Interviewer: What is the target, and where does the binder sit?

Designer: It is the plasmid stabilization system protein ParE from Mucilaginibacter. An 86-residue helical minibinder lies across a patch of helix, strands and loops that mixes hydrophobic and charged side chains. All structures and binding outcomes here are computed predictions, not measurements.

Interviewer: The target sequence is: MAKRRSLKIIILPTAQQDLREIVSFIAKDSPAYAKREKLLIIEIIDKLGYFPELGTIFNYKNVNARKFPFRSYLIIYRLIDDSLMEILSIHHHARSFSNNPALDTDDE

The starting binder is: MTNEELFEKLEKKVKKIKKEFYKKYGSGDDNYPVDEYFDRFDELYKEWLELPDGSSSERKLEILRMLLELIIAIIELIAEEEEAKQ

Modelled complex:
Amino acid sequence: MAKRRSLKIIILPTAQQDLREIVSFIAKDSPAYAKREKLLIIEIIDKLGYFPELGTIFNYKNVNARKFPFRSYLIIYRLIDDSLMEILSIHHHARSFSNNPALDTDDE
Amino acid sequence: MTNEELFEKLEKKVKKIKKEFYKKYGSGDDNYPVDEYFDRFDELYKEWLELPDGSSSERKLEILRMLLELIIAIIELIAEEEEAKQ
């Protein structure tokens, strides 16, 4: 039995840019919080390498991708083969379940 | 603790969390992303039950690890939302 292994992870340029934009947005309010969020996103990406089937299968532009929600983010990735994972996008979801549902009503 | 005992404890834990979550935040509304975690948990839970008892110990262990990671993610998500209310 082989030891448990993480897949090799390639963060595509689009996902790298997504991460930079997320971090920059947060840093306007708190550079310390932005640093923490960046580390957490990197940690969840590493975890997905160890548990590649953790995310739900998701049809993304004719690609069988997977999605894993994490905090206010959605990590979109695909498995190229049994040894390689690509991070396609890191979507900043404006909505998590809200503390103020009246402000996030369907009139948007 | 055996893997079967752990599996049963994880299922009971999620059932309790799900009940308390929907009591507090309501069911029937879009509760993204927590509903996605519950759905994924249910998918993996069903796969575990369908595996033959002696034929795939490694797959069963992998599923248990993923179920644990999902529970941790659910607990952390709920804690973050409650912390944000303060």

What does Lys85→Leu do to the binder?

Designer: Lys85, ending helix 3, has no lasting target contact. The candidate is about level by the score, so the start remains the running best. Leucine only grazes target Ser98, probably too little to matter.

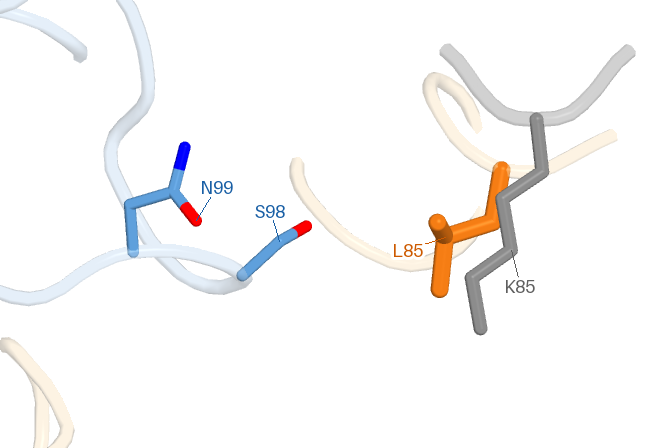
Lys85→Leu near target Ser98 and Asn99, with the old side chain gray, the new orange and target residues blue. These views use one predicted model apiece and draw its polar contacts as dashes; the text counts only contacts that most of the models share.

Interviewer: And Met66→His + Glu83→Ala?

Designer: Both are in helix 3, where Met66 rests against target Phe51, Glu53 and Leu54, and Glu83 has no regular partner. This is expected to be a far stronger binder and becomes the running best. His66 keeps those neighbors and hydrogen-bonds to the Glu53 backbone, while binder Glu62 gains a salt bridge to target Arg4. A ring that both packs and bonds may explain the gain, though neither replacement is tested alone.

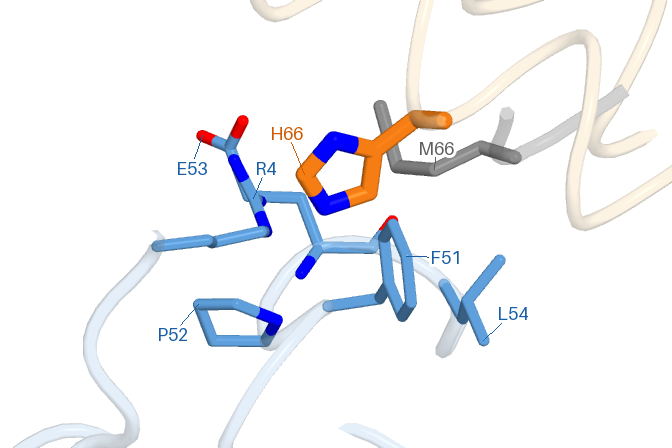
Met66→His beside target Phe51, Glu53 and Leu54.

Interviewer: What about Pro33→Ile + Glu36→Asp + Arg65→Val?

Designer: Pro33 and Glu36 in helix 2 touch target Pro69; Arg65 in helix 3 lies near the similarly charged target Arg4. The candidate is far inferior by the score and has no reliable placement. A disturbed fit around Pro69 is one possible cause.

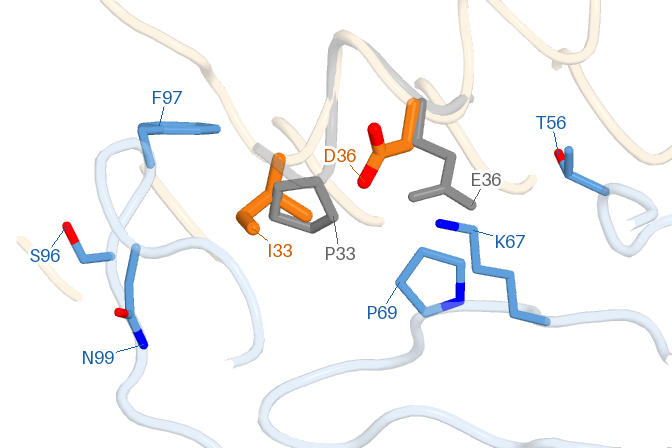
Pro33→Ile + Glu36→Asp, overlaid on the earlier pose, near target Lys67 and Pro69.

Interviewer: How does Leu70→Pro + Lys85→Tyr fare?

Designer: Leu70 contacts target Leu54, and Lys85 now brushes target Phe97. The result is expected to be a much weaker binder. Its position is uncertain, plausibly because proline disrupts helix 3.

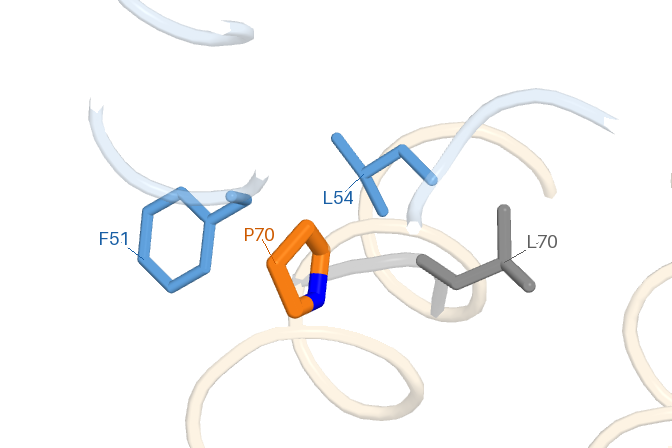
Leu70→Pro, overlaid on the earlier pose, near target Phe51 and Leu54.

Interviewer: And Ala73→Leu?

Designer: Ala73, in helix 3, makes no consistent contact. This candidate is superior by the score and becomes the running best. Leucine reaches target Lys47 and Phe68, probably filling space that alanine leaves empty. The binder also shifts, and its Tyr32 gains a hydrogen bond to the backbone of target Tyr73.

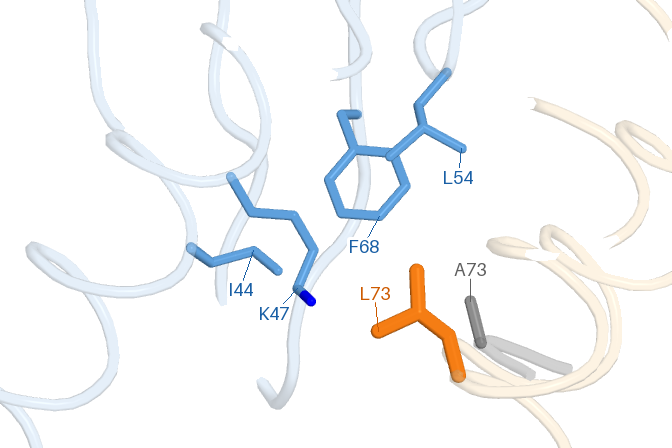
Ala73→Leu among target Ile44, Lys47, Leu54 and Phe68.

Interviewer: What comes of Tyr32→Trp + Tyr37→Met + Glu69→Ala?

Designer: Besides that bond, loop residue Tyr32 touches target Pro69, Ser72 and His93. Tyr37 in helix 2 lies against target Phe68 and Pro69, bonding to the latter's backbone. Glu69 in helix 3 touches target Phe51 and forms a salt bridge with target Lys47. By the score, the candidate is far inferior. No dependable complex emerges, and any of these lost polar bonds could be responsible.

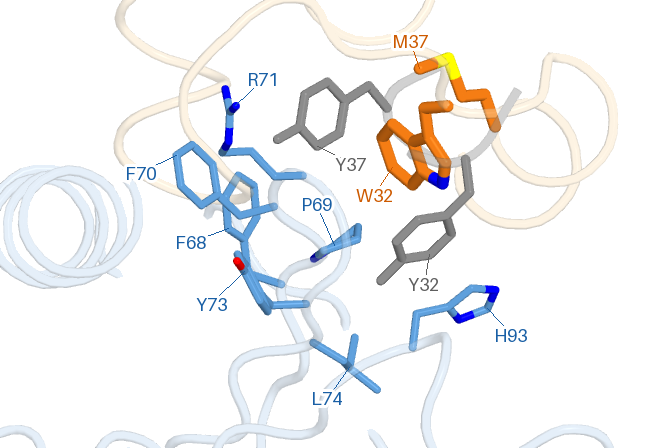
Tyr32→Trp + Tyr37→Met, overlaid on the earlier pose, near target Phe68, Pro69 and Tyr73.

Interviewer: And Tyr32→Leu + Glu36→Gln + Leu73→Ala?

Designer: Tyr32 and Glu36 both meet target Pro69, while Leu73 meets target Lys47 and Phe68. This is expected to be a far weaker binder, with no clear docking position. Undoing the helpful Leu73 probably contributes.

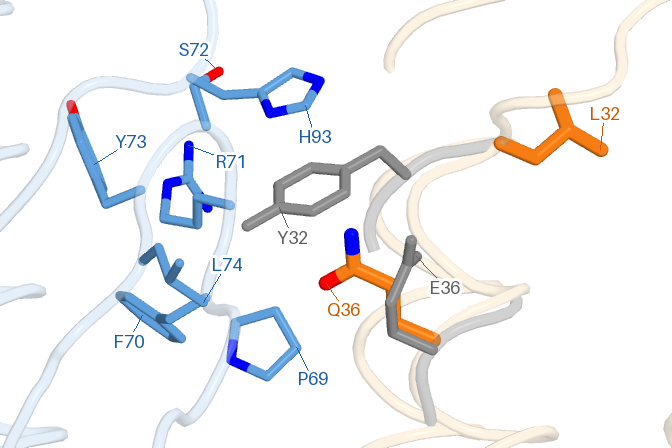
Tyr32→Leu + Glu36→Gln, overlaid on the earlier pose, near target Pro69, Ser72 and His93.

Interviewer: What about Tyr37→Met + Arg40→Glu?

Designer: Tyr37 covers target Phe68 and Pro69. Arg40, also in helix 2, hydrogen-bonds to the backbone of target Glu53 and Leu54 and lies along Leu54, Gly55 and Thr56. The pair is far inferior by the score and cannot be placed reliably. Glutamate cannot donate arginine's hydrogen bonds, which may be why.

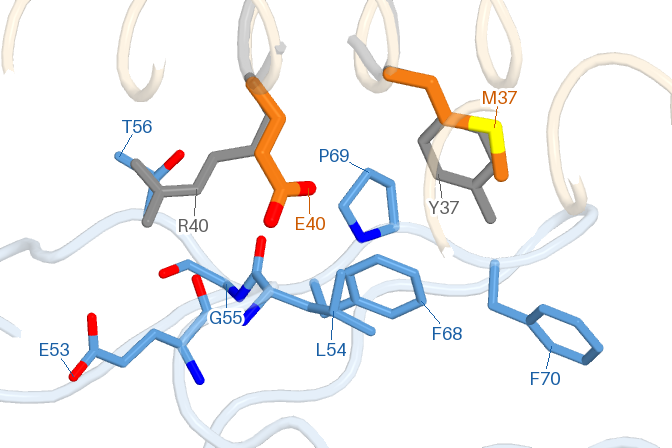
Tyr37→Met + Arg40→Glu, overlaid on the earlier pose, near target Glu53, Leu54 and Phe68.

Interviewer: And Arg40→Val alone?

Designer: Arg40 makes those backbone bonds despite the nearby positive charge of target Arg66. The candidate is expected to be a much weaker binder. Valine still touches target Leu54 and Thr56, suggesting that packing cannot substitute for the hydrogen bonds. Binder Leu70 and Leu73 also lose some contact.

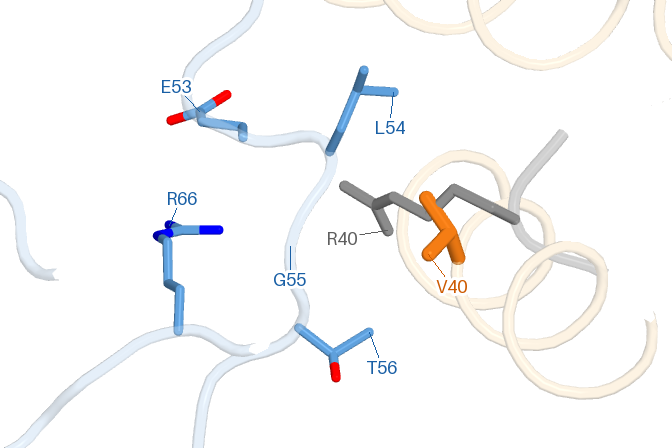
Arg40→Val beside target Glu53, Leu54, Thr56 and Arg66.

Interviewer: How about Arg65→Glu + Glu69→Gly?

Designer: Arg65 now touches target Arg4 and Phe51 and bonds to the backbone of target Tyr50; Glu69 pairs with target Lys47. This is far inferior by the score, with no trustworthy pose. Glycine removes the salt bridge and may loosen the helix, perhaps outweighing any relief of repulsion near Arg4.

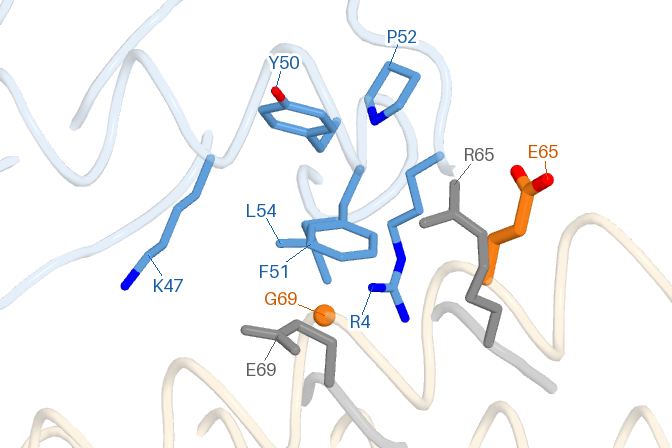
Arg65→Glu + Glu69→Gly near target Arg4, Lys47, Tyr50 and Phe51.

Interviewer: What comes of Tyr32→Trp + Tyr37→Met + Leu77→Ala?

Designer: Both tyrosines touch target Pro69 and bond to the target backbone, while Leu77 in helix 3 has no persistent contact. This is expected to be a stronger binder and becomes the running best. Trp32 spreads over target Pro69, Ser72, Tyr73, Leu74 and His93, and Met37 stays against target Phe68 and Pro69. Broader packing may repay the lost bonds. The same pair fares badly alongside Glu69→Ala, which points to Glu69 as important.

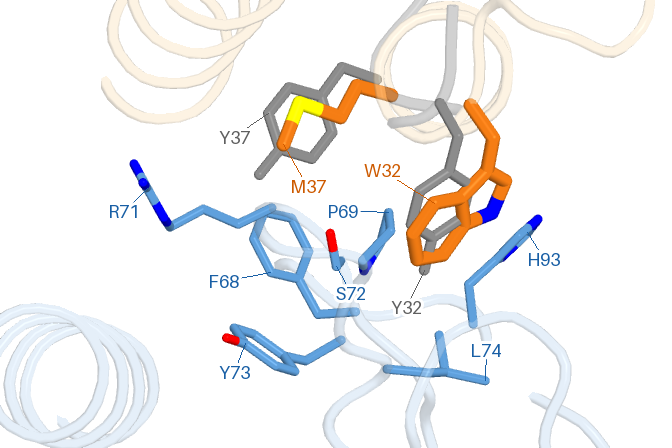
Tyr32→Trp + Tyr37→Met against target Phe68, Pro69, Leu74 and His93.

Interviewer: And Glu69→Lys?

Designer: Glu69 still meets target Lys47 and Phe51. The charge reversal is far inferior by the score. The binder docks differently, its Lys69 meeting target Phe25 and Asp29, so repulsion from Lys47 probably disfavors the original site.

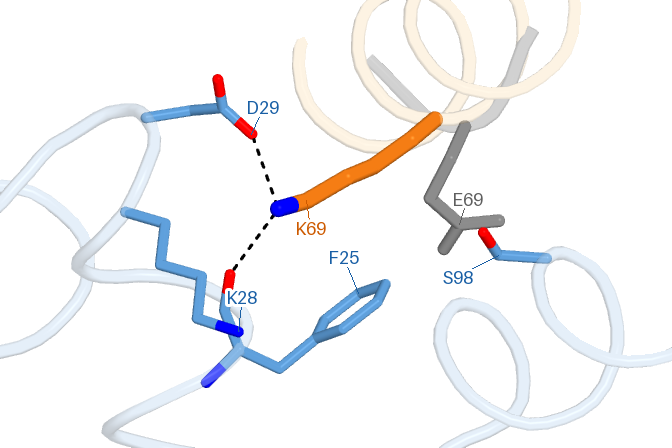
Glu69→Lys near target Phe25 and Asp29, with the old binder overlaid on the new pose.

Interviewer: What about Lys9→Leu + Glu69→Ala + Ile71→Arg?

Designer: Lys9 in helix 1 and Ile71 in helix 3 lack stable contacts, whereas Glu69 has its bridge to target Lys47. The candidate is expected to be a far weaker binder. In a different pose, Arg71 pairs with target Asp18 and Ala69 has no firm partner. Losing Glu69 is again the likely cause.

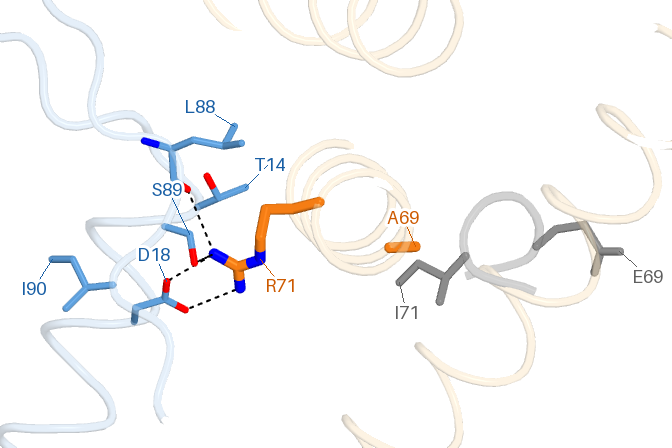
Glu69→Ala + Ile71→Arg with target Thr14, Asp18 and Leu88, the old binder overlaid on the new pose.

Interviewer: And Glu80→Gln?

Designer: Glu80, late in helix 3, forms a salt bridge with target Arg71. The score is essentially unchanged, and the running best keeps Glu80. Glutamine still leans on Arg71, so this charge seems dispensable.

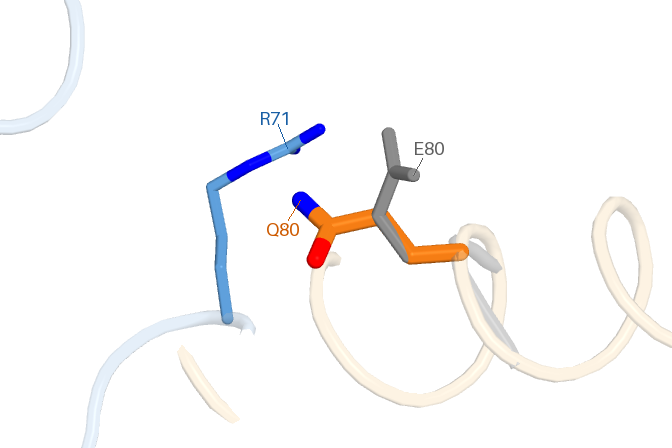
Glu80→Gln beside target Arg71, with the old binder overlaid on the new pose.

Interviewer: How does Arg40→Tyr + Glu80→Gln fare?

Designer: Arg40 bonds to the backbone of target Glu53 and Leu54, and Glu80 pairs with target Arg71. The candidate is far inferior by the score, its placement unresolved. Since Glu80→Gln alone is neutral, tyrosine is the likely cause, its rigid ring presumably unable to reproduce arginine's bonds.

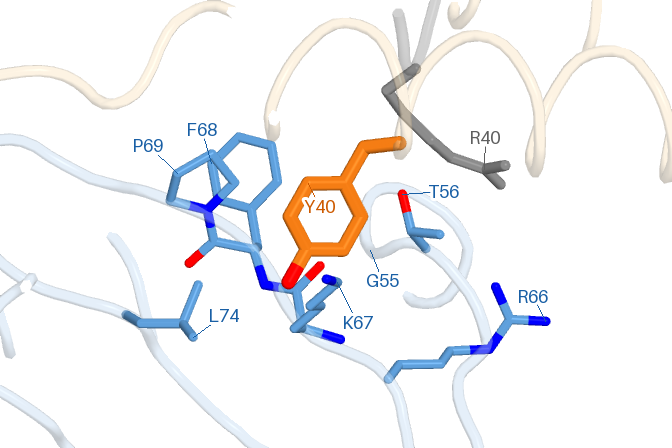
Arg40→Tyr, overlaid on the earlier pose, near target Gly55, Thr56 and Arg66.

Interviewer: And Glu62→Arg + Leu70→Trp + Glu80→Asn?

Designer: Along helix 3, Glu62 and Glu80 pair with target Arg4 and Arg71, and Leu70 touches target Leu54 and Phe68. This is expected to be a much weaker binder. Both bridges vanish. Trp70 keeps leucine's partners, but binder Trp32 and Met37 lose some packing, perhaps because the larger ring crowds the interface.

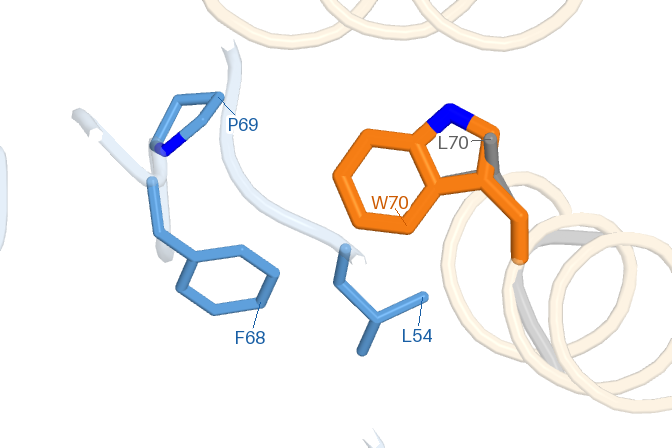
Leu70→Trp near target Leu54 and Phe68, with the old binder overlaid on the new pose.

Interviewer: What about Arg65→Gln + Leu70→Glu?

Designer: Arg65 sits near target Arg4, and Leu70 against target Leu54 and Phe68. By the score this is far inferior, and no convincing pose appears. Burying a charge against those hydrophobic residues is probably costly.

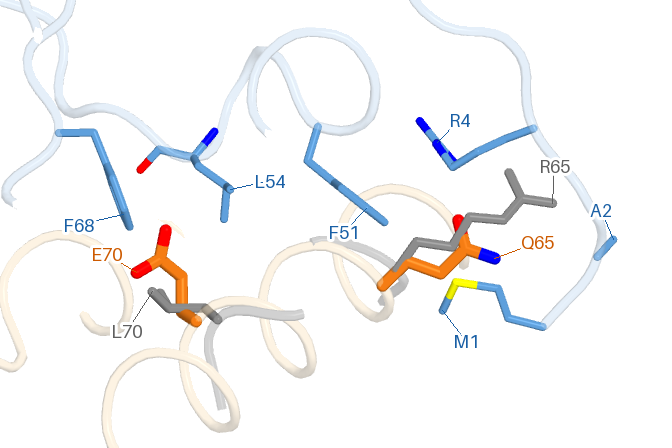
Arg65→Gln + Leu70→Glu, overlaid on the earlier pose, near target Arg4, Leu54 and Phe68.

Interviewer: Which design is best overall?

Designer: The one carrying Tyr32→Trp + Tyr37→Met + Met66→His + Ala73→Leu + Leu77→Ala + Glu83→Ala. It is expected to be a far stronger binder than the start, with a confidently modeled interface.

Its sequence is: MTNEELFEKLEKKVKKIKKEFYKKYGSGDDNWPVDEMFDRFDELYKEWLELPDGSSSERKLEILRHLLELIILIIEAIAEEEAAKQ

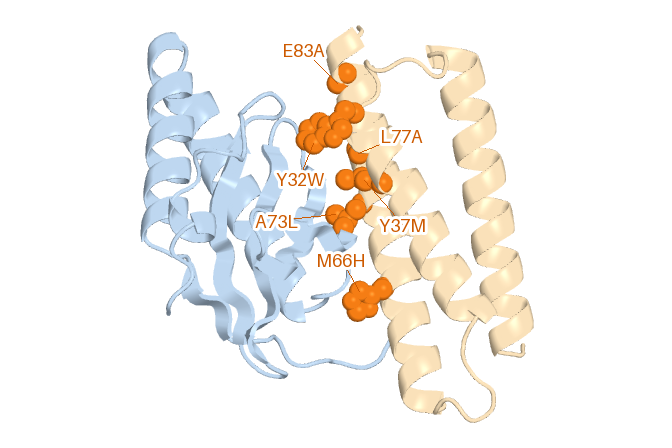
The final complex, with the target pale blue, the binder pale orange and side chains that differ from the start as orange spheres.

Interviewer: What does this target want from a binder?

Designer: The predictions favor leucine-sized hydrophobic side chains at binder positions 70 and 73, covering target Leu54 and Phe68. Around target Pro69 they favor a broad aromatic at binder position 32 together with a nonpolar residue at 37. The preferred polar anchors are binder Arg40 and probably His66, bonding to the target backbone around Glu53, and binder Glu69, pairing with target Lys47.

Binder positions 80 and 85 appear more tolerant. The predictions argue against replacing Arg40 or removing or reversing the charge of Glu69. Less directly, since these come with other replacements, they also disfavor proline, a negative charge or a bulky ring at binder position 70.